The site on this target, a DUF2190 family protein from a Planctomycetaceae bacterium, poses a mixed chemical problem. Its strands offer a nonpolar patch of valine and methionine, with glycines nearby that leave the backbone exposed. Around that patch lie charged side chains, most of them acidic. A binder has to cover the greasy part while accommodating the charges.

Target: MAVSANQVVLMQDAGDIVQCKAAAVNLYQNTLAFWDASTGFITNDDNAGANAFAGIVYQQCDNSGGSAGDKVVELWTEGVFRLTGSSFTQATAGDLIYATDNFVTTATSTNASRIGRAVNYVSATQMDVMIDVLG

Starting minibinder: SRLLRFVNQAYALYMQFLQAQSDEERRRIVQQFVQLAEAYGISYSRYREALQSRDPHEMRRGMFHLLKDVLERYAEEKNQ

This is the structural model for those sequences.
């Protein structure tokens, strides 16, 4: 389910952080963010896979009261993150991982944006994912 | 599989690197990571400069991308 609050996600601290212009939305810390395919601004909606994964929000960027482009969001564009999903098993390791909203991940590609690859199974609802922007 | 055993062990070293508190500890972990790759016959030549860097961010990048490359190879074998 999509979330509307900052999240706590177990992650490593290293990796590339990029600065991008935000759409007129609230981008919560440790949620998934996407390139709006029509505008090029960073948004919180994968739009059924039409919006490519742009990274994980480093620090909350609330541009919901502004115009698109008014604020800059910082995004992790690589790294390993313990992400939430469902139906994960040990056999999911090595599979591509996708998102259908700003928080919940899945190994199912239908109407979803690719976010990376599973590197380590934790539980049915938690997977360590090696994120990959532009994947 | 051999590749998955490497990935599991390399991932553990990568996580230790992220939690390391000193440059000495980071360098030691990278050396262990390289030794692991050698033991498993995994080429790291593409990332040698990063793995030999004094910059922790470059060390991290080298380990991350080698791990990613091997994970992708494992995924291909899994789908045979």
């Amino acid at each position: 389910m999509a979330v509307s609050a900052n999240q706590v996600v177990l992650m490593q601290d290293a990796g590339d952080i990029v600065q991008c212009k935000a759409a007129a939305v609230n981008l919560y810390q440790n949620t998934l963010a996407f390139w709006d395919a029509s505008t090029g601004f960073i948004t919180n909606d994968d739009n059924a896979g039409a919006n490519a994964f742009a990274g994980i929000v480093y620090q909350q960027c609330d541009n919901s009261g502004g115009s698109a482009g008014d604020k800059v969001v910082e995004l992790w564009t690589e790294g390993v993150f313990r992400l939430t999903g469902s139906s994960f098993t040990q056999a999911t390791a090595g599979d591509l991982i996708y998102a259908t909203d700003n928080f919940v991940t899945t190994a199912t590609s239908t109407n979803a944006s690719r976010i990376g690859r599973a590197v380590n199974y934790v539980s049915a609802t938690q997977m360590d994912v090696m994120i990959d922007v532009l994947g | 599989s051999r590749l998955l055993r490497f990935v599991n062990q390399a991932y553990a070293l990568y996580m230790q690197f992220l939690q390391a508190q000193s440059d000495e500890e980071r360098r030691r972990i990278v050396q262990q990571f390289v030794q692991l790759a050698e033991a498993y016959g995994i080429s790291y030549s593409r990332y040698r400069e990063a793995l030999q860097s004094r910059d922790p961010h470059e060390m991290r990048r080298g380990m991350f991308h080698l791990l990613k490359d091997v994970l992708e190879r494992y995924a291909e074998e899994k789908n045979q």

The 80-residue binder meets the site with helices 1 and 4. Its Y11 lies against the target's V80, V119 and N120 and hydrogen-bonds to D128, while its F64, L67 and K68 gather around the target's M130. Each variant is built on the best design so far, the parent. Every structure and change in binding described here is a computational prediction, with no experiment behind it.

## V7I

The binder's V7, in helix 1, only grazes the target's V119. With isoleucine there, the variant comes out ahead in the prediction and becomes the parent.

I7 still just brushes V119, but contacts shift elsewhere. The binder's L4 now meets the target's Q90, Y14 meets D13, and R60 hydrogen-bonds to the backbone of A14. Meanwhile F64 leaves the target's V80, H65 loses its hydrogen bond to E78, and E72 moves away from the like-charged D132. The extra carbon may help by adjusting how the binder sits.

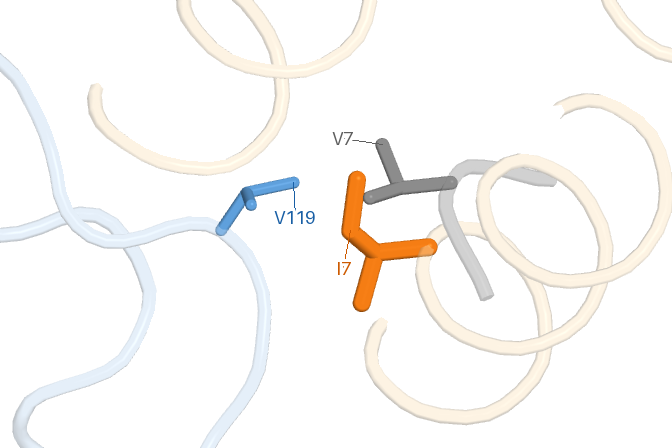
V7I beside the target's V119, with the old side chain in gray, the new one in orange and target residues in blue. The close-ups each come from a single predicted structure, whose polar contacts are dashed; the text counts only contacts that most of the models share.

## H65R+N79H

Both positions are in the binder's helix 4, where H65 lightly touches the target's E78 and N79 has no lasting contact. The pair falls behind the parent in the prediction.

R65 forms a salt bridge with E78, and H79 skims the target's D95. Elsewhere, the binder's L4, L71 and Y74 lose their respective contacts with Q90, M130 and A93, and E72 returns to the vicinity of D132. This variant cannot tell us which edit is responsible.

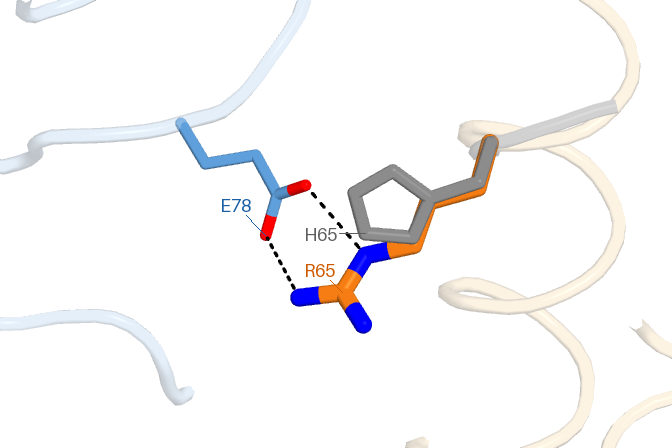
H65R with the target's E78.

## A12P+N79H

Neither A12, in the binder's helix 1, nor N79 holds on to the target. In the prediction, this variant comes out behind.

H79 gains a hydrogen bond to the target's D95, while P12 makes no contact. Proline lacks the backbone NH that a helix relies on, so it may disturb the helix right beside the binder's Y11. That is only a guess, since neither edit is tried alone.

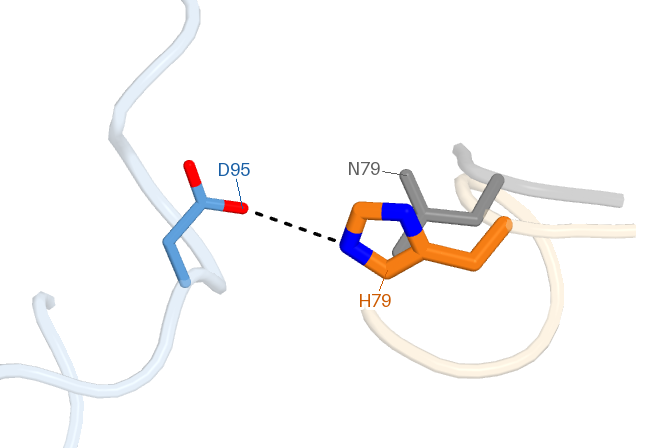
N79H with the target's D95.

## A39S

A39 sits in the binder's helix 2, out of contact with the target. Serine leaves the prediction about level, and the parent stays.

S39 makes no contact either. A small polar group seems to matter little this far from the interface.

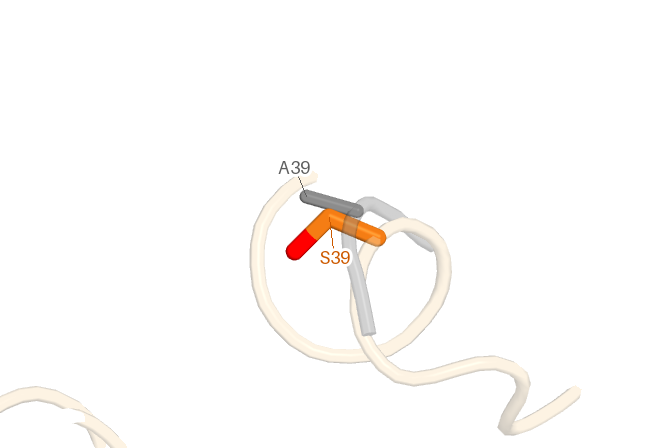
A39S, with no target residue near enough to draw.

## Q9E+H65R

The binder's Q9, in helix 1, has no steady partner on the target, and H65 just reaches E78. Changing both puts the variant behind in the prediction.

E9 stays out of contact, and R65 again pairs with the target's E78. The surrounding contacts shift as they do with H65R+N79H. The shared arginine is a suspect, though the added acid could also contribute.

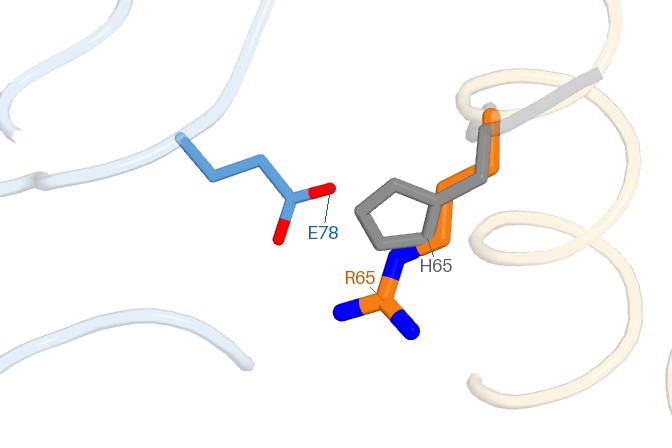
H65R and the target's E78 in the Q9E+H65R variant.

## Y74S

Y74, in the binder's helix 4, rests against the target's A93 and G94. With serine, the variant comes out far behind in the prediction.

The binder can no longer be placed with confidence, so there are no new contacts to interpret. Glycine leaves an open stretch of backbone that a broad aromatic ring can cover, and serine is probably too small to do the same.

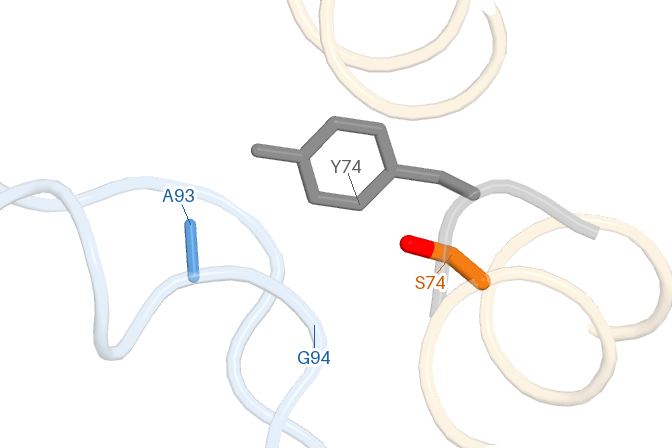
Y74S with the target's A93 and G94.

## H65R

Here the only edit is to the binder's H65, with its slight touch on the target's E78. The prediction puts the variant behind the parent.

The salt bridge to E78 forms, with the same surrounding shifts as before, so arginine is enough to cause a setback without N79H or Q9E. An exposed ion pair may not repay the cost of shedding water and restraining a long side chain.

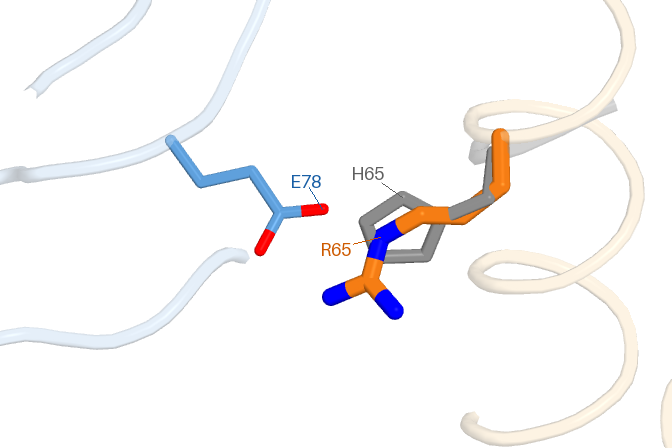
H65R as a single edit, next to the target's E78.

## K68E+L71I

In the binder's helix 4, K68 lies against the target's M130 and forms a salt bridge with D132. L71 nestles among R117, A118, V119 and M130. This variant ends up far behind in the prediction.

No reliable binding arrangement emerges. Glutamate would face D132 with the same charge, and isoleucine, which branches close to the backbone, may fit poorly where leucine sits. Either edit, or both, could account for the loss.

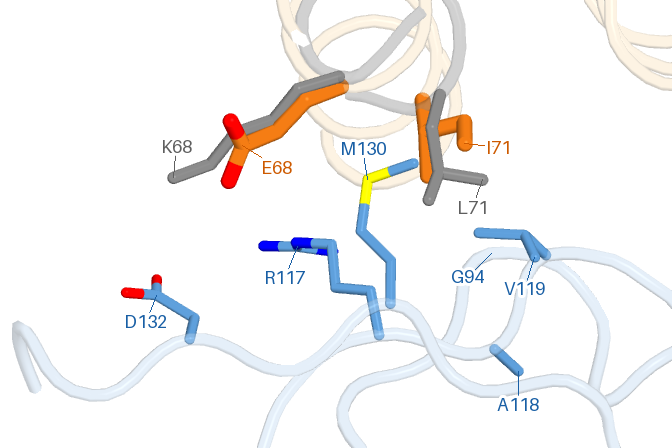
K68E+L71I with the target's G94, R117, A118, V119, M130 and D132.

## E49D

The binder's E49, in helix 3, does not engage the target. The variant comes out roughly even in the prediction and is not kept.

D49 is also out of contact. It keeps the charge on a shorter side chain, a difference that apparently means little here.

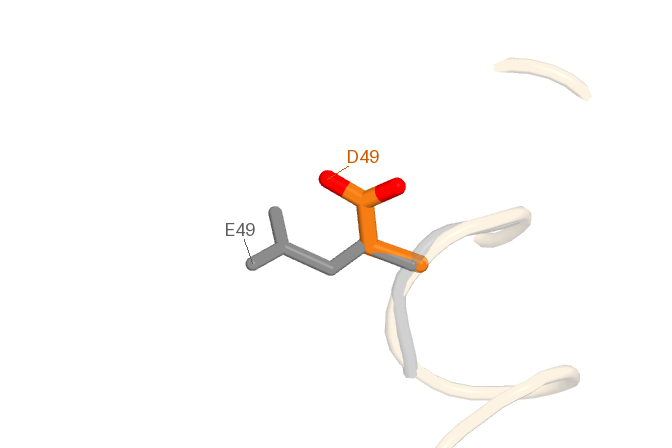
E49D, with the old binder laid onto the new pose and no target residue within drawing range.

## F64N

F64, in the binder's helix 4, covers the target's E78, G79 and M130. Asparagine leaves the variant far behind in the prediction.

The position of the binder becomes uncertain. A small polar amide is probably a poor substitute for a nonpolar ring that spans both glycine backbone and methionine.

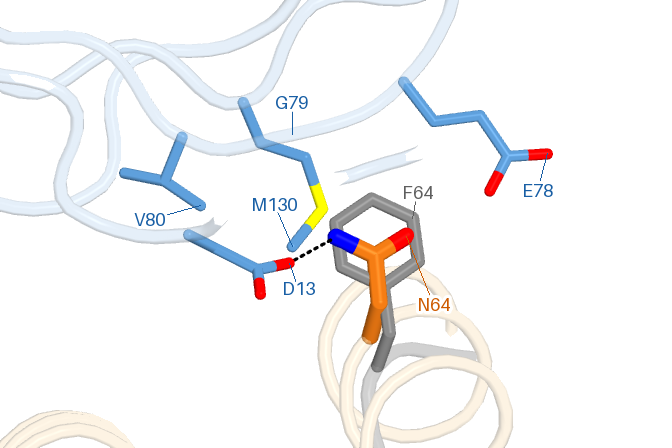
F64N with the target's D13, E78, G79, V80 and M130.

## S43D+M59Q

S43 lies in a loop of the binder and M59 in helix 4, and neither has a stable contact with the target. Together the edits come out ahead in the prediction, making V7I+S43D+M59Q the parent.

Neither new side chain reaches the target. The binder's F64 regains V80 and E72 sits near D132 again, while L4, L71 and Y74 let go of Q90, M130 and A93. These same shifts appear in the H65R variants that fall behind, so they explain neither result. The benefit may arise within the binder, and it cannot be assigned to one edit.

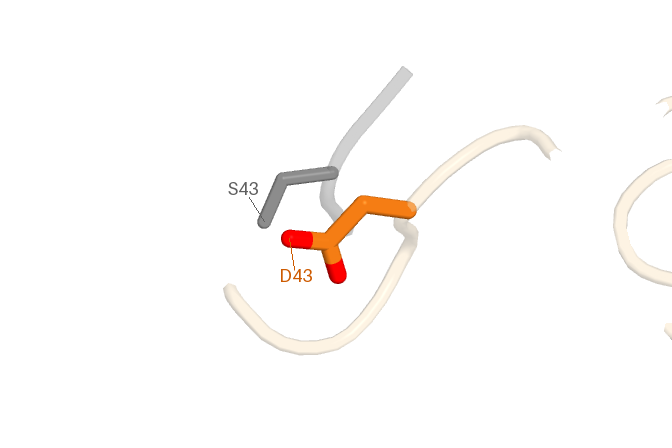
S43D, with no target residue close enough to show.

## H65R on the new parent

The binder's H65 still makes only glancing contact with the target's E78. With arginine, the variant once more comes out behind in the prediction.

R65 forms its salt bridge, this time with no other contacts changing. That suggests a cost in the substitution itself, and shows that an added ion pair need not improve predicted binding.

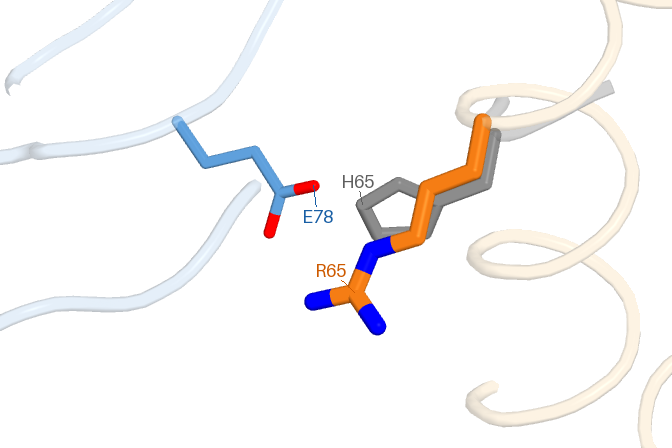
H65R beside the target's E78 in the S43D+M59Q background.

## R27Q

R27, in the binder's helix 2, has no partner on the target. The prediction is essentially unchanged by glutamine, so the parent stands.

Q27 also stays clear of the target. This particular positive charge seems to contribute little.

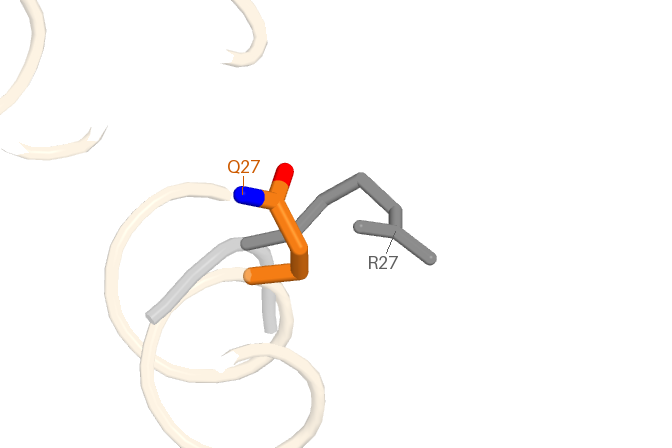
R27Q, with no target residue in drawing range.

## Q9E

The binder's Q9, which makes no sustained contact with the target, is now edited alone. The variant lands far behind in the prediction.

E9 touches nothing on the target, and the only new contact is a hydrogen bond from the binder's H65 to E78, which does not explain the drop. The charge might disturb helix 1 or be repelled at a distance by the acidic site. The earlier Q9E+H65R loses less against a different parent, so context may matter.

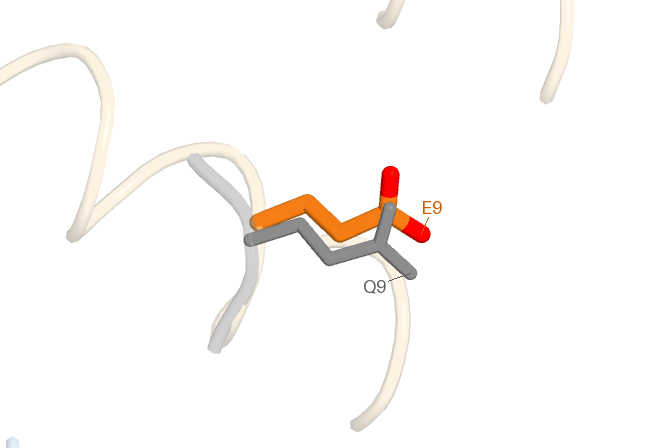
Q9E, with no target residue nearby to display.

## A75N

A75, in the binder's helix 4, sits against the target's R117. In the prediction, the asparagine variant comes out far behind.

No dependable model of the complex results. Alanine probably lets the helix approach closely, whereas asparagine needs more room and is less suited to a helix.

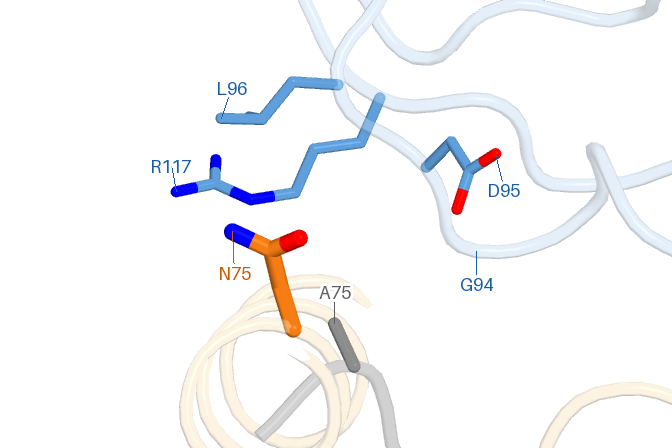
A75N with the target's G94, D95, L96 and R117.

## F64H+Y74T

In this parent, the binder's F64 spans the target's E78, G79, V80 and M130, and Y74 lies over G94. Replacing both sends the variant far behind in the prediction.

The binder again has no well-defined placement. Histidine is smaller and more polar than phenylalanine, and threonine has no ring. The effects cannot be separated, but the result agrees with F64N and Y74S in suggesting that these positions need large aromatic surfaces.

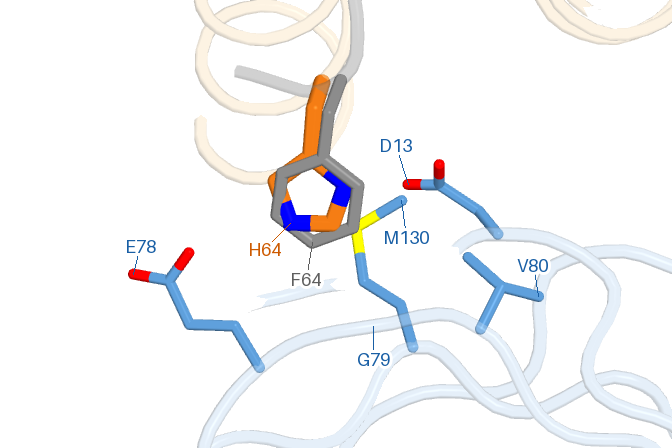
F64H with the target's D13, E78, G79, V80 and M130.

## M15Q+R46E

The binder's M15, in helix 1, leans on the target's Q12, while R46 sits in a loop without a target contact. The prediction places this variant far behind.

Q15 loses Q12 and only brushes the target's R82 and D128, and E46 makes no contact. The lost methionine packing could matter, as could a charge reversal that makes the binder more negative near an acidic site.

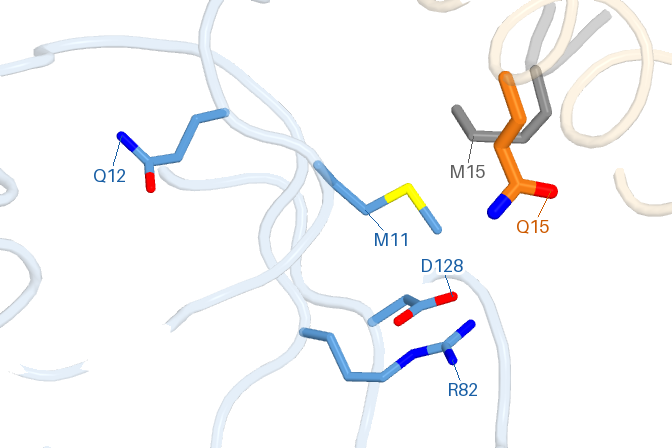
M15Q with the target's M11, Q12, R82 and D128.

## What this target wants

The best design is V7I+S43D+M59Q, which comes out far ahead of the start in the prediction and has a confidently modelled interface.

Final minibinder: SRLLRFINQAYALYMQFLQAQSDEERRRIVQQFVQLAEAYGIDYSRYREALQSRDPHEQRRGMFHLLKDVLERYAEEKNQ

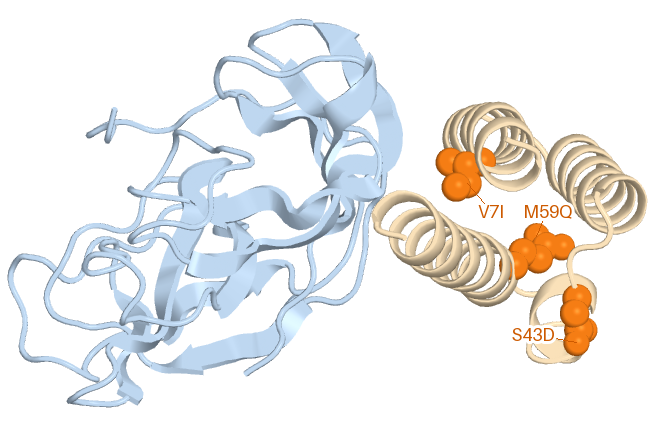
The final complex, with the target in pale blue, the binder in pale orange and the side chains that differ from the start as orange spheres.

The predictions favor a nonpolar core on the binder's helix 4, with large aromatics at 64, over the target's G79, V80 and M130, and at 74, over G94. They also favor a small alanine at 75, against R117. Between these, L67 and L71 cover the target's M130 and V119. On helix 1, Y11 packs on the valines and hydrogen-bonds to D128, while Y14, M15 and L18 meet the loop at Q12 and D13.

Around that core, the binder's basic residues pair with the target's acids: R60 with D13, R61 with D16 and E78, K68 with D132, and K78 with D95. Of these, only K68 is edited, and never alone, so their individual worth is untested.

The predictions favor keeping I7 and the D43 and Q59 pair, although none packs firmly on the target. They disfavor small polar replacements for the two helix 4 aromatics, asparagine at 75, glutamate at 9, and arginine at 65 despite its salt bridge. The pairs K68E+L71I, M15Q+R46E and A12P+N79H also fare poorly, while the modest edits at 27, 39 and 49 make little predicted difference.